Changing a minibinder against an antibiotic biosynthesis monooxygenase

The starting design is a helical minibinder of 91 residues, and the model cannot place it on its target with any confidence. That target is an antibiotic biosynthesis monooxygenase from Actinomycetota, possibly one domain of the full protein. Nothing here is measured in a lab: the structures are computed, and each effect is judged from a predicted score.

Target sequence: MFVNLVRFPALVEGREAAFVEWFERSNKVYRDFPGFVLRRLLRSADGSYAAVVEHASELTFMAMHTSPERQQMWDEVEPLLQGRPEPAFFEVVDEVLPESCSLEDRS

Starting binder sequence: SDLLTPLDVALYAIATVAFYKEDPDVGRQFLRSLVRKAKKSGYSYEDVLRNEREHAEELRRAGDLEGARAAREAVEEFKKIYAEWERRGGR

This is the structural model for those sequences.
């Protein structure tokens, strides 16, 4: 399992709603790539954004990241950002999940 | 598994070139990963180049002449990146 932790730069003022909407829409594109596992948008207490992107392998992530579809998504979000996202790459070395409980099951 | 196939090695090297063009620090991270994984799978540097060239030839034989040319150009770029990485004290 391969993880990219992305820190987004400051957003162009007044563009937060558009950025969140873009992220939601982009998930529909990224979920269709081979090896996709999950993608989460995070917001810190100071209002900055980050994302968690997980793939089955580094190779499947590289195929997605260099794709024309990814380039199109980047072209759409770039005007909303005051800089470039900062990636950090990790390999999953340990994980534990609940055996019998999820928030969706309890709703 | 952790072991790379010849095609995996070729694609990995091509992607390393692409990442390097965007940001050399990111490209070097992927180069270190490729070197480590290729060695673990029993591929020398010469084997990596051979696998890239074979991939370019497969594209040519399939009639993808533009893809074959791009893949061969990526071989030459990979060589430059690897040589620079070694000059910077690569391990």
């Amino acid at each position: 399992m391969f993880v990219n932790l992305v820190r987004f730069p400051a957003l162009v003022e007044g563009r937060e709603a558009a950025f969140v909407e873009w992220f939601e829409r982009s998930n529909k594109v990224y979920r269709d790539f081979p090896g996709f596992v999950l993608r989460r948008l995070l917001r810190s207490a100071d209002g900055s954004y980050a994302a968690v992107v997980e793939h089955a392998s580094e190779l499947t992530f590289m195929a997605m990241h260099t794709s024309p579809e990814r380039q199109q998504m980047w072209d759409e979000v770039e005007p909303l950002l005051q800089g470039r996202p900062e990636p950090a790459f990790f390999e999953v070395v340990d994980e534990v999940l609940p055996e019998s409980c999820s928030l969706e099951d309890r709703s | 598994s952790d072991l790379l196939t010849p095609l995996d090695v070729a694609l990995y090297a091509i992607a390393t070139v692409a990442f390097y063009k965007e940001d050399p620090d990111v490209g070097r991270q992927f180069l270190r990963s490729l070197v480590r994984k290729a060695k673990k799978s029993g591929y020398s540097y010469e084997d990596v180049l051979r696998n890239e060239r074979e991939h370019a030839e497969e594209l040519r034989r399939a009639g993808d002449l533009e893809g074959a040319r791009a893949a061969r150009e990526a071989v030459e770029e990979f060589k430059k990146i690897y040589a620079e990485w070694e000059r910077r004290g690569g391990r």

Every change is to the binder. Each variant is made from, and compared with, the working design, meaning the best one so far.

What does Leu11→Glu/Gln29→Asp do to the starting design? The variant scores below it. The pair adds a negative charge to each of the binder's first two helices. Neither design has a reliable placement, so no contact explains the drop, and the two effects cannot be separated.

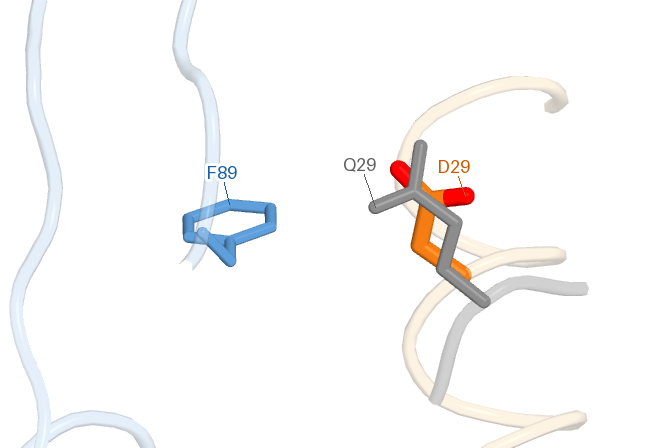
Gln29→Asp is shown with the target's Phe89, with the old side chain in gray, the new one in orange and the target in blue. In every panel, a dashed line is a polar contact in that particular model; the text goes by what most predictions agree on, which may be fewer bonds.

How does Glu22→Met fare? It is predicted to be harmful. An acid on the first helix gives way to a flexible, nonpolar side chain, but the binding position is uncertain with either, leaving the cause open.

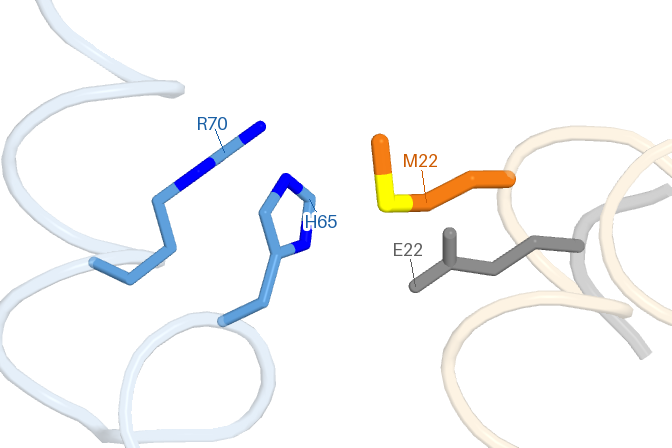
Glu22→Met is shown with the target's His65 and Arg70.

What happens with Tyr12→Arg? Predicted affinity decreases. The first helix trades an aromatic ring for a long, positively charged side chain. With no dependable model of either complex, neither residue can be assigned a partner.

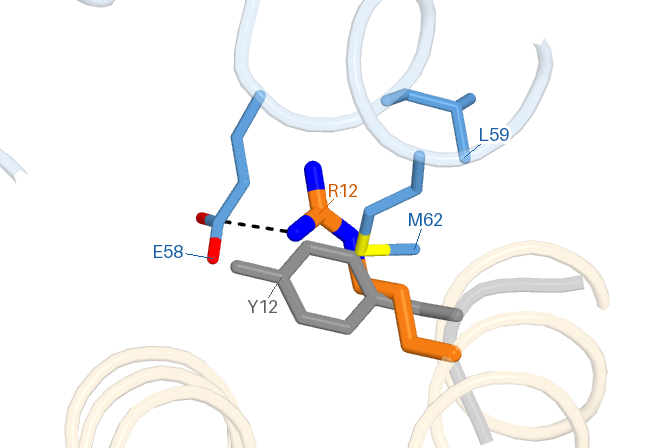
Tyr12→Arg is shown with the target's Glu58, Leu59 and Met62.

How does Ala15→Val/Ser33→Met compare? It is inferior by the score. Small residues on the first and second helices both become larger and more hydrophobic, yet the binder still finds no definite site. Either change could be responsible.

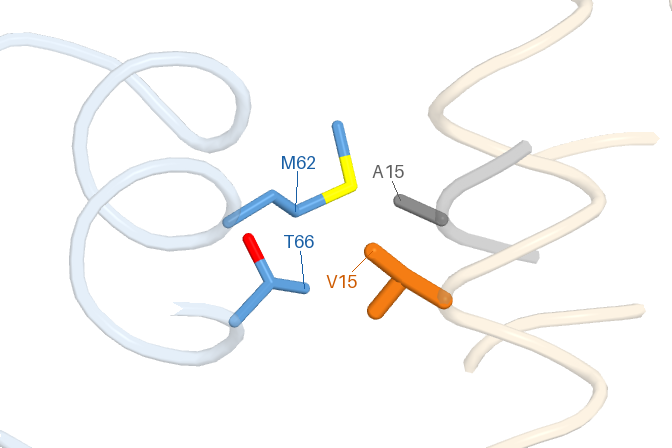
Ala15→Val is shown with the target's Met62 and Thr66.

What is the effect of Leu11→Met/Ser33→Asp? This variant is less likely to bind, by the model. Position 11 stays nonpolar but loses its branch, while position 33 on the second helix gains a negative charge. The placement remains too uncertain to say which matters.

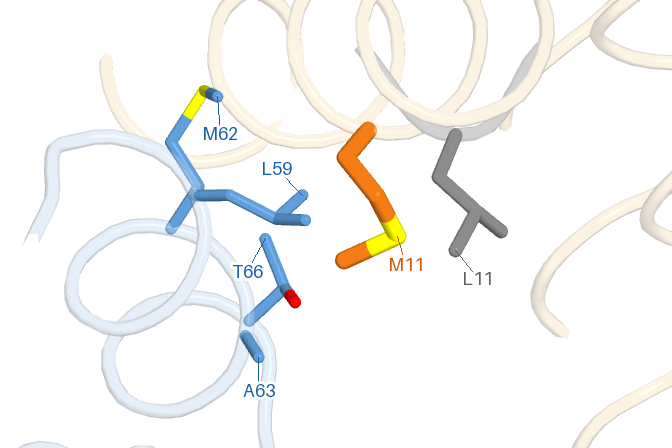
Leu11→Met is shown with the target's Leu59, Met62, Ala63 and Thr66.

What does Leu11→Glu do by itself? It scores below the working design. An acid in place of this first-helix leucine is therefore enough to lower the score without Asp29. The position may prefer a nonpolar residue, though there are no trustworthy contacts to support that inference.

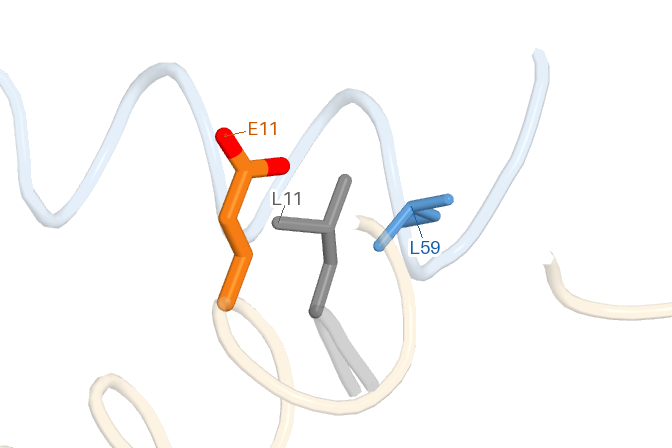
Leu11→Glu is shown with the target's Leu59.

How does Gln29→Tyr/Phe30→Met turn out? The pair is predicted to be harmful. On the second helix, one position gains an aromatic ring and its neighbor loses one. The binder is still unsettled on the target, so the loss cannot be traced to either.

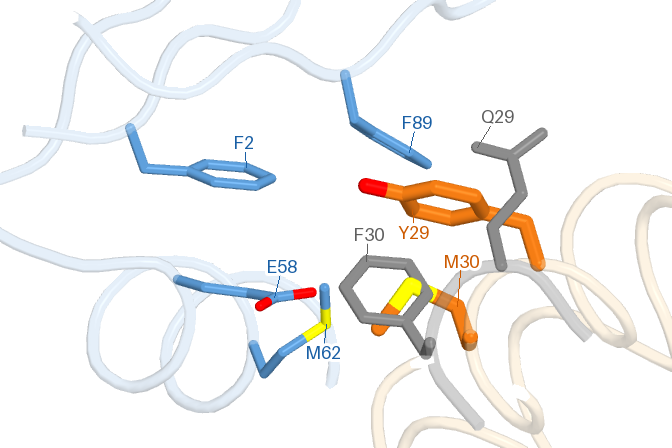
Gln29→Tyr/Phe30→Met is shown with the target's Phe2, Glu58, Met62 and Phe89.

What comes of Gln29→Met? It is predicted to be harmless, scoring about level with the working design, which is retained. Methionine has roughly the reach of glutamine without the polar amide, and the exchange does not resolve where the binder sits.

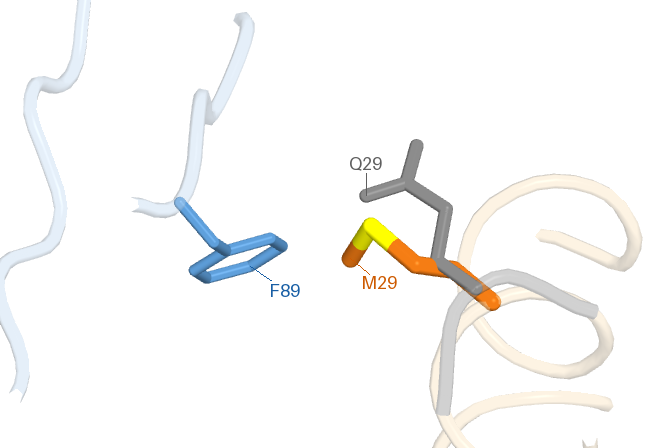
Gln29→Met is shown with the target's Phe89.

How does Glu22→Leu perform? Predicted affinity decreases. Like methionine, leucine removes a charge from the first helix without producing a clear binding position. A nonpolar residue here is apparently not enough to improve the starting design.

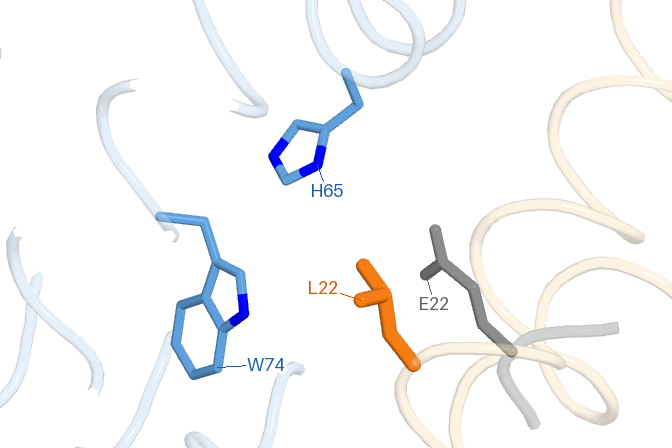
Glu22→Leu is shown with the target's His65 and Trp74.

What does Thr16→Ile do? The variant is superior by the score and becomes the working design. The binder now has a credible placement, in which Ile16 on the first helix grazes the target's Met62. Isoleucine keeps threonine's branch near the backbone but replaces the hydroxyl with hydrocarbon, which suits a methionine neighbor. So light a contact hardly explains the gain, and the change may also steady the binder's own helices.

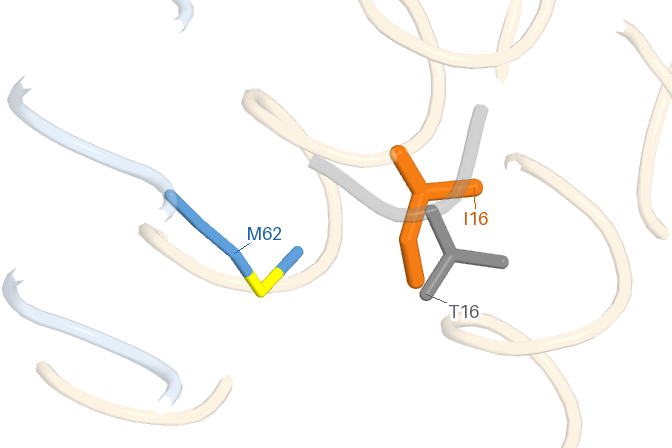
Thr16→Ile is shown with the target's Met62.

With Ile16 in place, what is the effect of Phe30→Ala? Predicted affinity decreases sharply. In the working design, Phe30 reaches from the second helix to the target's Phe2, Glu58, Met62 and Phe89, spanning a largely hydrophobic patch formed by helix and strands. With alanine, the model can no longer place the binder reliably. A methyl group cannot fill the space of a ring, which suggests that Phe30 is an anchor.

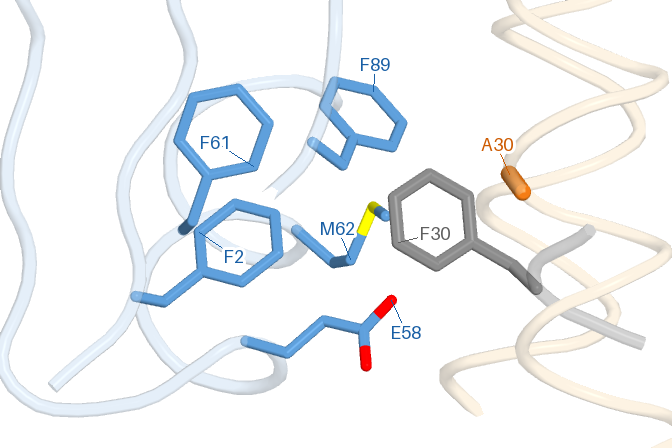
Phe30→Ala is shown with the target's Phe2, Glu58, Phe61, Met62 and Phe89.

How does Lys37→Val fare? It scores far below the working design. Lys37, farther along the second helix, forms a salt bridge with the target's Glu58, whereas the valine variant has no settled position. Valine is short and uncharged, so it cannot replace that pairing, and it is also less suited to a helix. The lost charge is a likely cause.

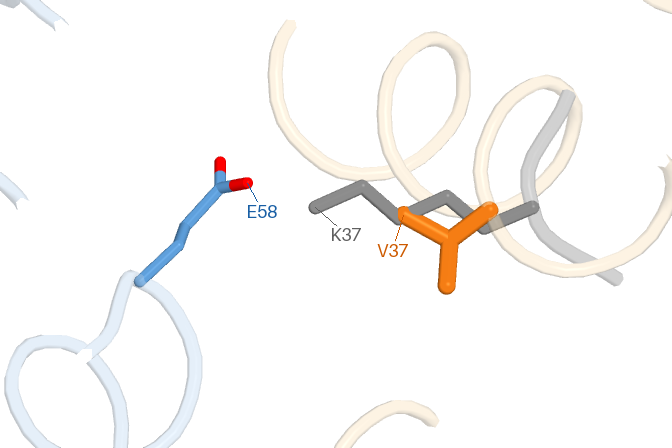
Lys37→Val is shown with the target's Glu58.

What happens with Ala15→Tyr/Glu22→Met? The variant is more likely to bind, by the model, and both changes are carried forward. Where Ala15 meets only the target's Met62, Tyr15 lies against Leu59, Met62 and Ala63, a nonpolar stretch of helix well suited to a broad ring. Farther along the binder's first helix, Glu22 brushes the target's His65, Arg70 and Arg84, while Met22 lightly touches His65 and Thr66.

The wider packing of tyrosine is a plausible source of the gain, but no variant tests it alone. Glu22→Met lowers the score of the starting design, so here it may be either useful in a new setting or carried by its partner.

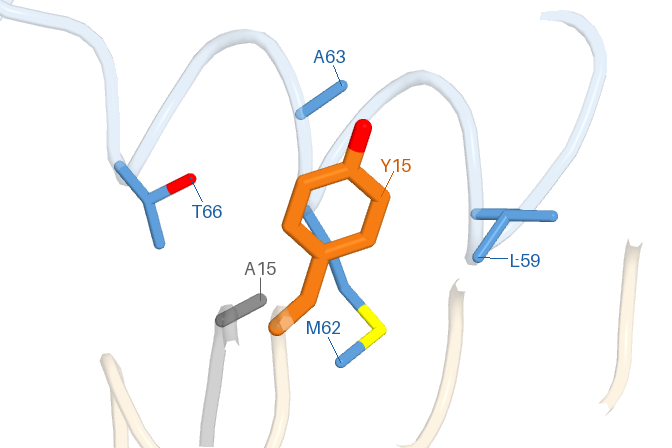
Ala15→Tyr is shown with the target's Leu59, Met62, Ala63 and Thr66.

How does Ile16→Met compare? It is far inferior by the score. Ile16 makes only glancing contact with the target's Met62, yet with methionine the binder's placement becomes doubtful. Hydrophobicity alone is evidently insufficient. Threonine is branched but polar, and methionine is nonpolar but unbranched, so the position may need isoleucine's combination of shape and chemistry. The contacts do not account for the size of the loss.

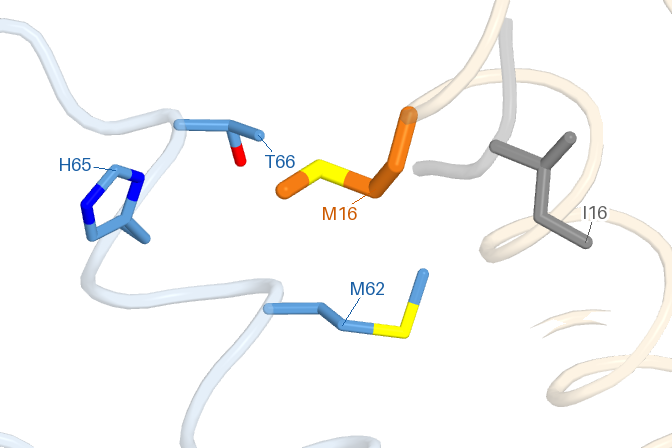
Ile16→Met is shown with the target's Met62, His65 and Thr66, with the variant overlaid on the earlier design's pose.

What does Leu11→Phe/Phe30→Tyr do? It is predicted to be very harmful, and the binder sits differently. Leu11 skims the target's Leu59, but Phe11 lies against Trp74 and Pro85 instead. Phe30 nestles among the target's Phe2, Glu58, Phe61, Met62 and Phe89, of which Tyr30 keeps only Met62. The new contacts at position 11 apparently do not make up for leaving that patch, although this variant cannot show which change drives the shift.

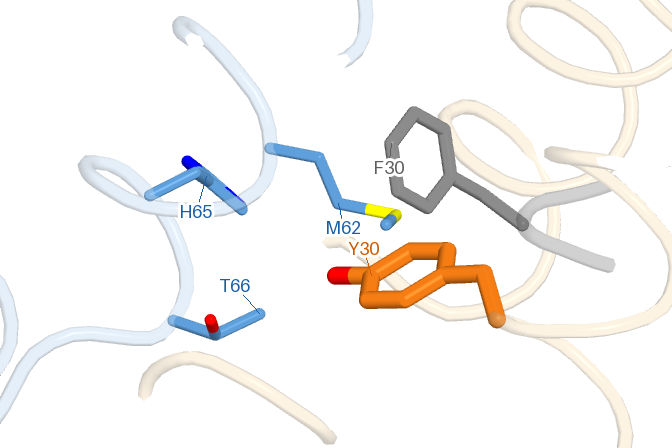
Phe30→Tyr is shown with the target's Met62, His65 and Thr66, with the old binder overlaid on the new pose.

What is the effect of Tyr12→Arg on the present working design? Predicted affinity increases greatly, and the change is kept. Tyr12 hydrogen-bonds to the target's Glu58 and rests against Glu58, Leu59 and Met62. Arg12 forms a salt bridge with Glu58 while still lying against Met62, and the binder's Met22 now packs on the target's Thr66.

Arginine seems to suit this boundary between an acid and a hydrophobic surface, offering a charged tip to one and a hydrocarbon stem to the other. The same change lowers the score of the starting design, so its benefit probably depends on the rest of the binder holding it opposite Glu58.

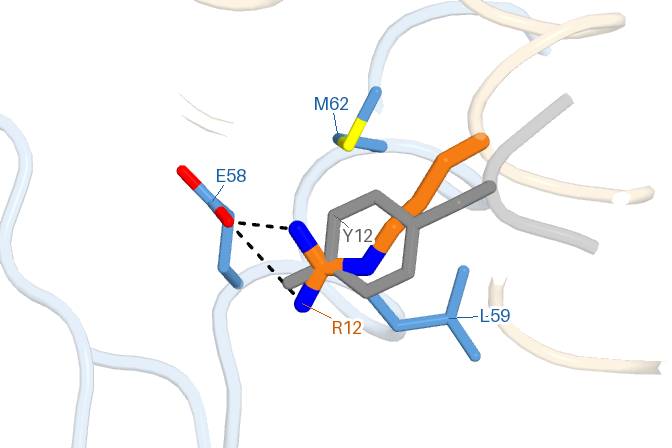
Tyr12→Arg is shown with the target's Glu58, Leu59 and Met62.

How does Phe30→Tyr fare by itself? The variant is much less likely to bind, by the model. Phe30's contacts with the target's Phe2, Glu58, Phe61, Met62 and Phe89 give way to an uncertain placement. The only addition is a hydroxyl, which may crowd the patch or be buried without a hydrogen-bond partner. This also makes Tyr30 a likely contributor to the loss when paired with Phe11. Since alanine scores poorly too, the site appears to favor a ring that is wholly nonpolar.

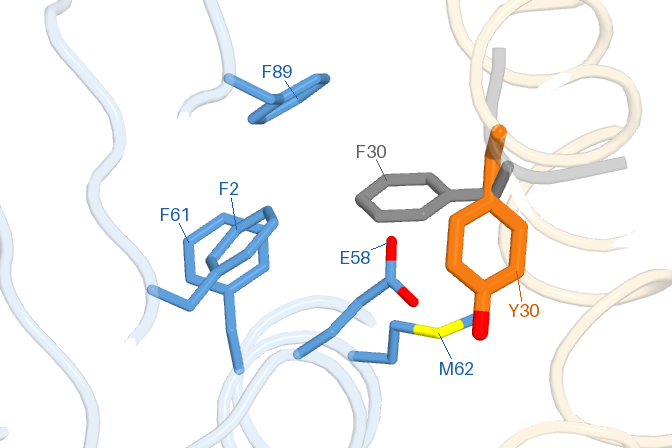
Phe30→Tyr is shown with the target's Phe2, Glu58, Phe61, Met62 and Phe89, with the variant overlaid on the earlier design's pose.

The best design overall carries Tyr12→Arg/Ala15→Tyr/Thr16→Ile/Glu22→Met, all on the first helix. It scores far above the starting design, and its interface is predicted with confidence.

Final binder sequence: SDLLTPLDVALRAIYIVAFYKMDPDVGRQFLRSLVRKAKKSGYSYEDVLRNEREHAEELRRAGDLEGARAAREAVEEFKKIYAEWERRGGR

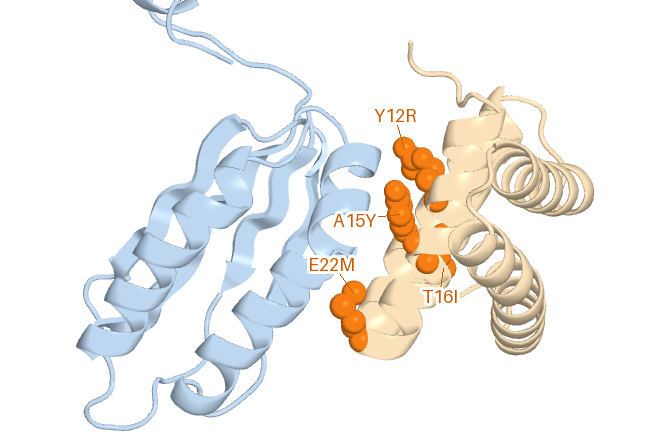
The final complex is shown with the target in pale blue, the binder in pale orange and the side chains that differ from the start as orange spheres.

The predictions favor a binder that covers the target's helical surface from Glu58 to Thr66 and the adjoining strand residues Phe2 and Phe89. On the binder's second helix, they favor phenylalanine at position 30 to fill the hydrophobic patch, with Val26 and Gln29 alongside on the target's Phe89. They also favor positive and polar partners for the target's Glu58: the binder's Arg12 and Lys37 form salt bridges to it, Ser33 adds a hydrogen bond, and Lys37 also pairs with the target's Glu91.

On the first helix, the predictions favor isoleucine at position 16 and broad, mostly nonpolar coverage. The binder's Tyr15 spans the target's Leu59, Met62, Ala63 and Thr66, while Phe19 meets Met62, His65 and Thr66. The binder's Asp8 and Leu11 rest on the target's Leu59, and Ala18 and Met22 on Thr66, though most of these supporting contacts are not tested individually. The predictions argue most strongly against shrinking the binder's Phe30 or giving it a hydroxyl, replacing Lys37 with a short uncharged residue, and exchanging Ile16 for a flexible, unbranched one.